# Fitting a helical minibinder to a TetR-type protein

Our target was an HTH TetR-type domain-containing protein, or possibly one domain of it. Its site was mostly helical, with an aromatic patch in one region and a stretch of alanines and leucines, edged by charged residues, in another.

Target sequence: MPTPESEPARPHRLPAAEGVTGPVPGTGPGGAAQPVRALADRKRQPSGDEARGRAMRAAISAIAEKGTAAVRMSDIAARAGMSTGHILYHFGKKDRLLLEVLAWSEADLGARFQQAADEAASPAEKLALFVRYYLPRHQGDERYALWTQVLAQRHDDAGRHLLTALSDAWEERLEAILREGQALGRFAAVDPSEFVIRAVAMLNGLSGDVMFGRSRWQHASAHSFALSALERELRPGGRA

Starting binder, 79 residues: MRELTEEEERREAYENNLEDLKEIEKQLEAVRREYRAVRASGGEGAEEVLRELRSVIVLLEFLISGMKEAIEDYLKAQR

The two are predicted to dock like this:
């Protein structure tokens, strides 16, 4: 039987609602992103930022409670203490709001991943962390549901650029792990770009299986199955 | 506490979007400056920092796009 704390990683939760302030999500503690946060702390009359912040926190809370498919703009408005029209004026359509929520969620998750990865002892440990942070933990994972809904929507150019940047950030993180392991002689000399393409394709497919409630693998979890496959490809002297 | 009319809410959001747009544009300029500085200096860990700054830049551009659209829609409705 799995232990309560050791088997499943915690669900990929949306950022805590009370932590969302202003229009720019943080990139995490420390680092160059701190100047952006410091600029946001400058004194000025609080107006639209407060309203947008309330609406964003309400959206995150409503999505966490109802799920992305069931949440309506009126649910968000009620939680924010605003009319539905007022919410629409700040965010526009639900599709734009969901992409903004996704961006906040991904910034939070990415910062948590980077903090854990900075403390990791090896590229192999970083790879295991990547797989853990990337895959949904269970059927009904809210992060994966949000990604799926956002990907299914039409977006203008700015929205497509944002969505692409969110995806690219994960691919770049994986590539960095690979290059570190190769530089240290710990990973096989596979083509980094081709490895990332194959790995992400596999992880996305397994994500779908987890969300669909399918368990076709012979391992304890989709995570251990994915990690085993990636490690096999990266074994020094192994076939690429 | 008096409830705002729909028109008062639209005008309030418009005025807030004007103020927020100025602030967000300042933030974007600051992040772009930071991006250029990190790129020019390089150093250990620069790639991770540039990755995060690029994500922030794209997010700010997305927010600006939405605010500008909302402002334009309000002004069109006032004609």
């Amino acid at each position: 039987m799995p232990t309560p704390e050791s088997e499943p990683a915690r669900p990929h939760r949306l950022p805590a609602a009370e932590g969302v302030t202003g229009p720019v999500p943080g990139t995490g503690p420390g680092g160059a992103a701190q100047p952006v946060r410091a600029l946001a702390d400058r004194k000025r009359q609080p107006s639209g930022d407060e309203a947008r912040g309330r609406a964003m926190r309400a959206a995150i809370s409503a999505i966490a409670e109802k799920g992305t498919a069931a949440v309506r703009m009126s649910d968000i408005a009620a939680r924010a203490g605003m009319s539905t029209g007022h919410i629409l004026y700040h965010f526009g359509k639900k599709d734009r709001l969901l992409l903004e929520v996704l961006a906040w969620s991904e910034a939070d998750l990415g910062a948590r991943f980077q903090q854990a990865a900075d403390e990791a002892a090896s590229p192999a440990e970083k790879l295991a962390l990547f797989v853990r942070y990337y895959l949904p933990r269970h059927q009904g994972d809210e992060r994966y549901a949000l990604w799926t809904q956002v990907l299914a929507q039409r977006h203008d150019d700015a929205g497509r650029h944002l969505l692409t940047a969110l995806s690219d950030a994960w691919e770049e993180r994986l590539e960095a792990i690979l290059r570190e392991g190769q530089a240290l002689g710990r990973f096989a000399a596979v083509d980094p770009s081709e490895f990332v393409i194959r790995a992400v394709a596999m992880l996305n497919g397994l994500s779908g299986d987890v969300m669909f409630g399918r368990s076709r693998w012979q391992h304890a979890s989709a995570h251990s199955f994915a990690l085993s496959a990636l490690e096999r490809e990266l074994r020094p002297g192994g076939r690429a | 506490m008096r409830e705002l009319t729909e028109e008062e809410e639209r005008r309030e959001a418009y005025e807030n979007n004007l103020e927020d747009l100025k602030e967000i544009e300042k933030q974007l300029e600051a992040v772009r400056r930071e991006y250029r500085a990190v790129r020019a200096s390089g150093g250990e860990g620069a790639e991770e920092v540039l990755r995060e700054l690029r994500s922030v830049i794209v997010l700010l551009e997305f927010l600006i796009s939405g605010m500008k659209e909302a402002i334009e829609d309000y002004l069109k409705a006032q004609r």

Every structure and binding effect here was computed, and none was measured.

In the starting model, the binder's first helix lay against target H86, Y89 and H90. Its second helix ran past target L162 and A165, with R96 near one end and E172 and R173 near the other. A script chose the substitutions, and each variant was built on and compared with the best design so far, which I'll call the incumbent.

## The middle and start of the second helix

Let's begin with L60F. Binder L60 only grazed target V24. The substitution was predicted to be harmless, with no real gain, so the starting design stayed. The phenylalanine rested against target L39, a contact that apparently added little.

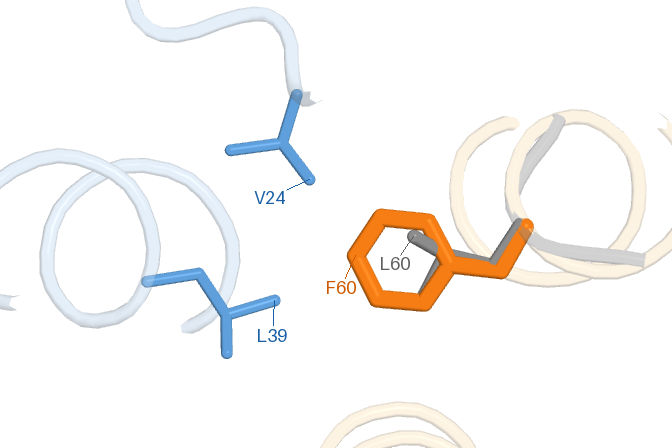
L60F near target V24 and L39, with the old side chain gray, the new one orange and target residues blue. In every panel, a dashed line is a polar contact in that particular model; a bond that most other predictions lack is treated as absent in the text.

R51L replaced a binder arginine that lay against target A169, E172 and R173, close to the positive charge of R173. This variant was predicted to bind worse and was dropped. It could not be placed reliably on the target, so we have no new contacts to explain the result. Perhaps a long, polar side chain suited this charged edge despite the repulsion.

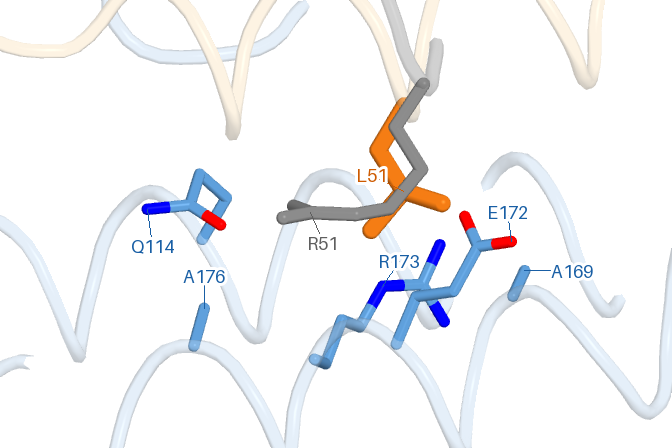
R51L beside target A169, E172 and R173.

## Around the target's histidines

On the first helix, N16E changed an asparagine that touched target G48 and H90. The result was a predicted gain, and the variant became the incumbent. The glutamate sat against target A51 and hydrogen-bonded to both H86 and H90. The binder also shifted, forming a salt bridge from its D20 to target R52, among other changes. I'd infer that the longer reach and the carboxylate suited a pair of histidines, which can donate hydrogen bonds.

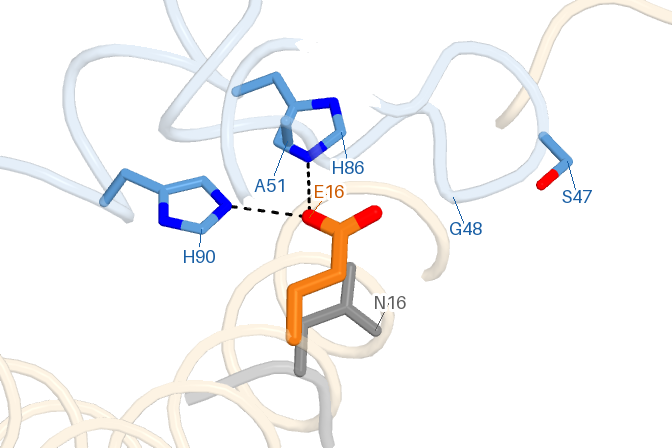
N16E with target G48, A51, H86 and H90.

E12I/A70N involved both helices. Binder E12 leaned on target H86, while binder A70 just reached target Y89 and H90. The pair was predicted to strengthen binding, and both substitutions were carried forward. I12 made only faint contact with H86, but N70 hydrogen-bonded to the backbone of H90, something alanine's methyl group cannot do. Binder D20 also gained a hydrogen bond to H90, while binder N17 lost its bonds to target R52 and H90. The backbone bond was a plausible contributor, though neither substitution was tested alone.

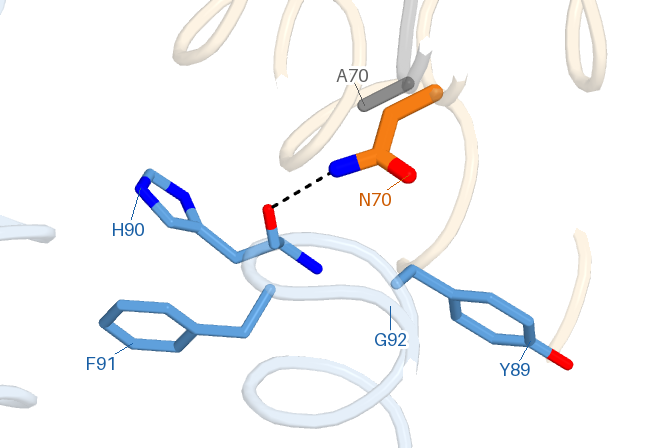
A70N alongside target Y89, H90, F91 and G92.

## Along the first helix and out to the edges

In E19K/E23D, one outgoing glutamate, E19, brushed target G48, and the other, E23, rested on target P46. This combination was predicted to be harmful, and the incumbent held. K19 hardly met target D49, while D23 formed a salt bridge with target R42. The binder moved and picked up hydrogen bonds, but its D20 lost the bridge to target R52 and its E6 left target Y89. Those losses may have outweighed the new contacts.

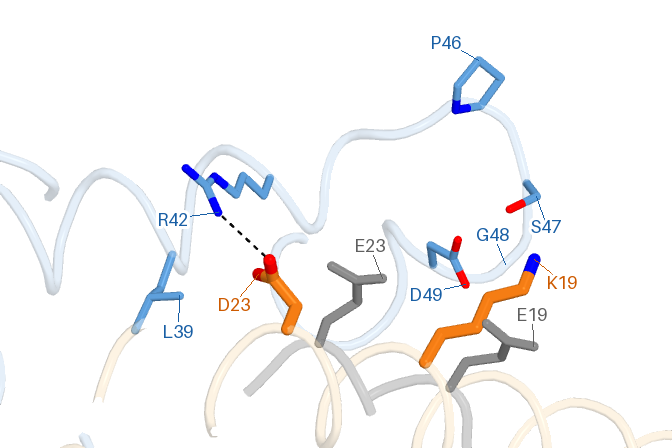
E19K/E23D near target R42, P46, G48 and D49.

E6D shortened a binder glutamate that lay against target Y89 and hydrogen-bonded to it. Predicted binding was essentially unchanged, so E6 remained. Aspartate made both kinds of contact too, suggesting that either carboxylate could reach the tyrosine.

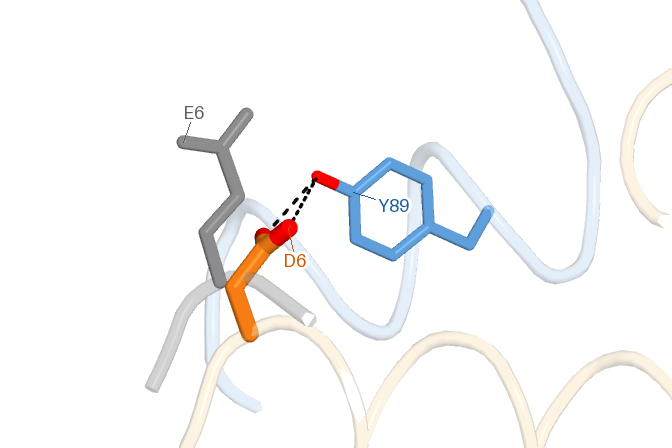
E6D next to target Y89.

Now consider I12D/E48N. Binder I12 skimmed target H86, and binder E48, on the second helix, touched target Q114 near the negative charge of D118. The variant was predicted to bind about as well as the incumbent and was not kept. D12 stayed marginal, and N48 kept the Q114 contact without the repulsion. As the binder shifted, its R51 gained a hydrogen bond to Q114, while its E6 and R10 came off target Y89. Gains and losses may simply have cancelled.

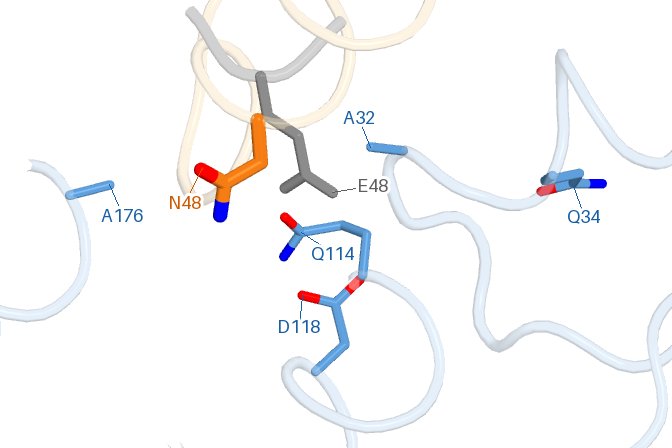
E48N with target Q114, D118 and A176.

## The binder's acidic contacts

E52L replaced a binder glutamate that touched target P35 and formed a salt bridge with target R173. Here we had a predicted loss, and E52 was retained. Leucine kept the P35 contact but could not pair with the arginine. With no other contact changes, the missing salt bridge was the likely cause.

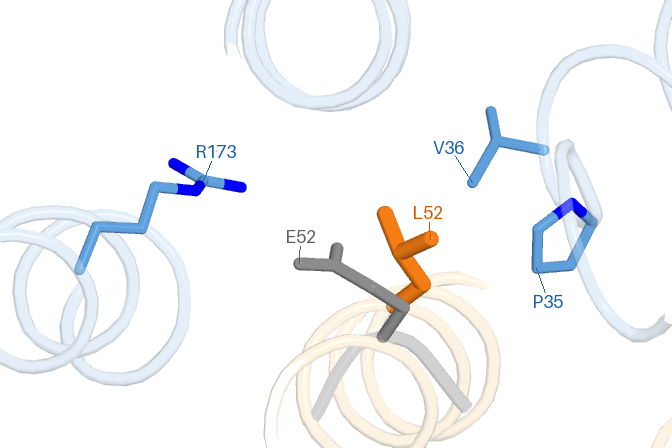
E52L among target P35, V36 and R173.

In E16A/L59M, binder E16 had been hydrogen-bonded to target H86 and H90, and binder L59 had nestled against target A103 and L162. The variant was predicted to bind far worse and was discarded. No dependable bound arrangement emerged. Alanine's side chain cannot bond to the histidines, which would fit what we saw with N16E, but the methionine may have shared the blame.

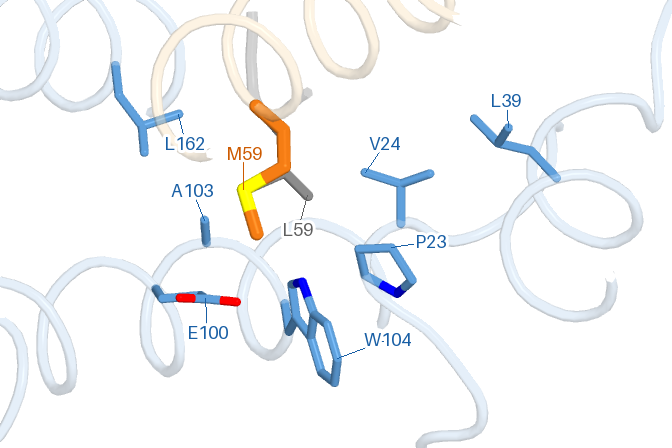
L59M near target A103, W104 and L162.

E6Q swapped the binder glutamate that touched and hydrogen-bonded to target Y89 for its neutral amide. It was predicted to weaken binding, leaving the incumbent in place. Glutamine still touched Y89 but made no hydrogen bond, and the binder shifted, losing contacts with target H90 and P35. Taken with E6D, this suggested a preference for a carboxylate. The bond alone may not explain it, since I12D/E48N lost the same bond at no net cost.

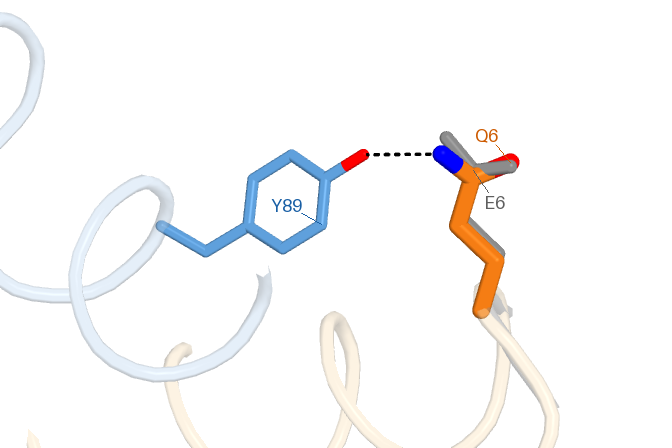
E6Q next to target Y89.

## The alanine and leucine surface

S55L changed a serine on the binder's second helix that scarcely reached target A169. This substitution was predicted to be helpful and gave us a new incumbent. The binder adjusted its position, and leucine settled against target A107, A165 and L166. Alanines leave room for a partner's side chain, and leucine probably covered nonpolar surface that the small, polar serine had left unused.

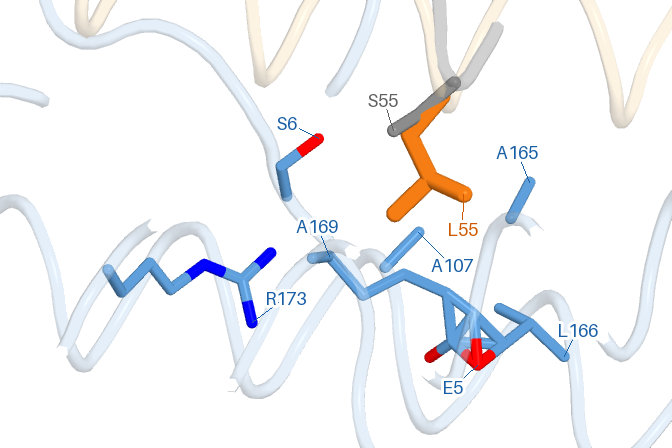
S55L with target A107, A165, L166 and A169.

Next came L60Y/F62Y. Binder L60 by then had no consistent partner. Binder F62 lay among target R96, L99, E100, A158, G159 and L162, with its backbone hydrogen-bonded to R96. The variant was predicted to bind better, and both tyrosines were kept. Y60 met target W104, while Y62 preserved the phenylalanine's contacts and added a hydrogen bond to R96. The binder also moved, making new bonds to target S47 and R52. The aromatic contact, the hydroxyl or the repositioning could each have helped, so I can't divide the credit.

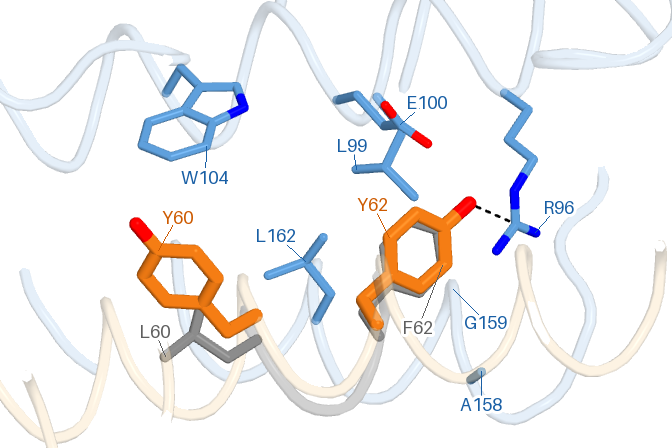
L60Y/F62Y with target R96, L99, E100, W104 and L162.

For L59I/M67N, binder L59 started out against target A103, W104 and L162, and binder M67 against target R52. Together the substitutions brought a predicted gain and passed into the incumbent. I59 kept A103 and W104 but gave up L162, and N67 hydrogen-bonded to R52. In the shifted complex, binder E6 engaged target Y89 again, while the recent bonds to target S47 and the R52 backbone disappeared. An amide may have suited the arginine better than methionine did, though isoleucine's branched shape could also have mattered.

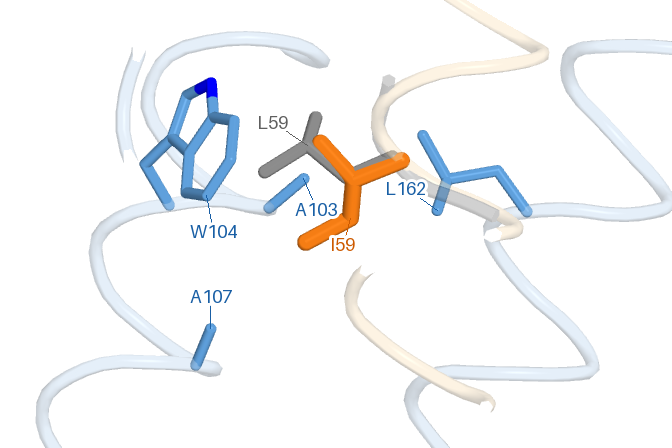
L59I near target A103, W104, A107 and L162.

## The target's Y89 and H90 patch

N70S shortened the binder asparagine that hydrogen-bonded to the backbone of target H90. The prediction showed no appreciable change, and N70 stayed. Serine made the equivalent bond, so the ability to bond there seemed to matter more than the exact side chain.

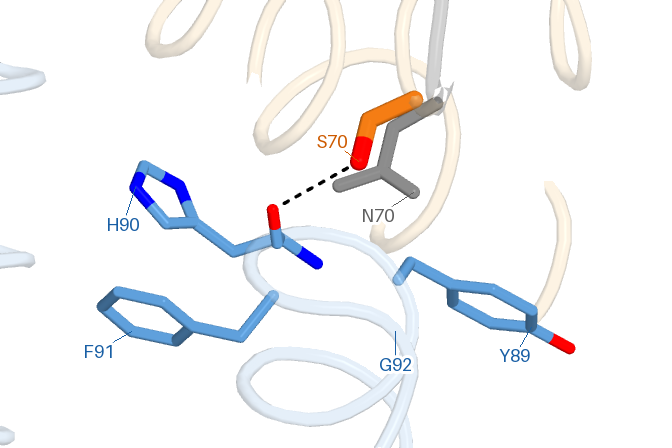
N70S alongside target Y89, H90, F91 and G92.

R10F/E44V altered a binder arginine resting on target Y89 and a glutamate in the binder's loop with no lasting target contact. The pair was predicted to be harmless but no improvement, and it was not adopted. F10 also rested on Y89, and V44 merely brushed target P35. Presumably one contact replaced another of similar worth, and the loop was too peripheral to add much.

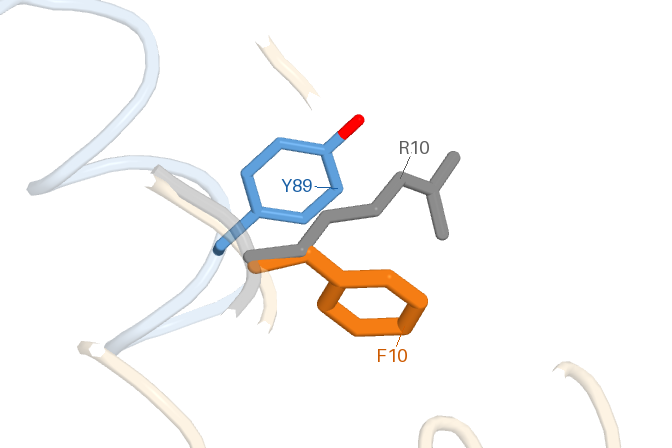
R10F next to target Y89.

## The whole interface

The best design overall was the incumbent left by L59I/M67N, carrying E12I/N16E/S55L/L59I/L60Y/F62Y/M67N/A70N. It was predicted to bind far better than the start, and its interface was modelled with confidence.

Final binder: MRELTEEEERRIAYEENLEDLKEIEKQLEAVRREYRAVRASGGEGAEEVLRELRLVIVIYEYLISGNKENIEDYLKAQR

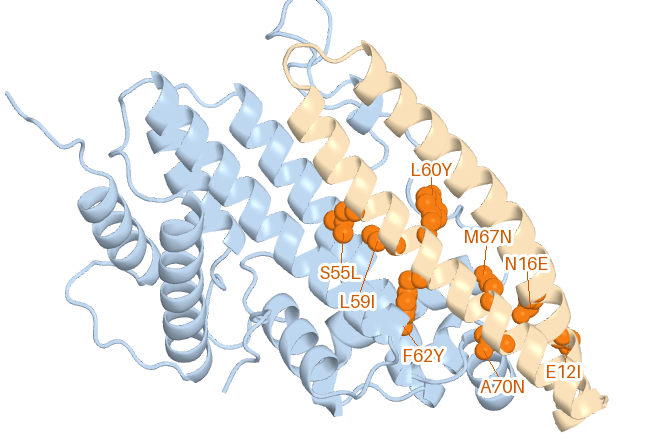
The final complex, with the target pale blue, the binder pale orange and side chains that differ from the start as orange spheres.

So what did this target want? At its aromatic patch, the predictions favored hydrogen-bonding partners: glutamate at binder position 16 for target H86 and H90, and either acid at position 6 for target Y89. Asparagine and serine served about equally at binder position 70, bonding to the H90 backbone. Nearby, binder D20 and N67 gave target R52 polar partners.

Along the second helix, the predictions favored covering nonpolar surface, most clearly with leucine at binder position 55. Binder I59 and Y60 met target W104, and binder Y62 lay between target R96 and L162, although these residues arrived in paired substitutions and their separate worth was not established. At the charged edge by target E172 and R173, the predictions favored keeping binder R51 and E52.

They argued against leucine at either of those charged positions, against glutamine at binder position 6, and against the combinations E19K/E23D and, above all, E16A/L59M. The favored binder put hydrophobic side chains on the target's nonpolar surface and kept its polar partners on either side.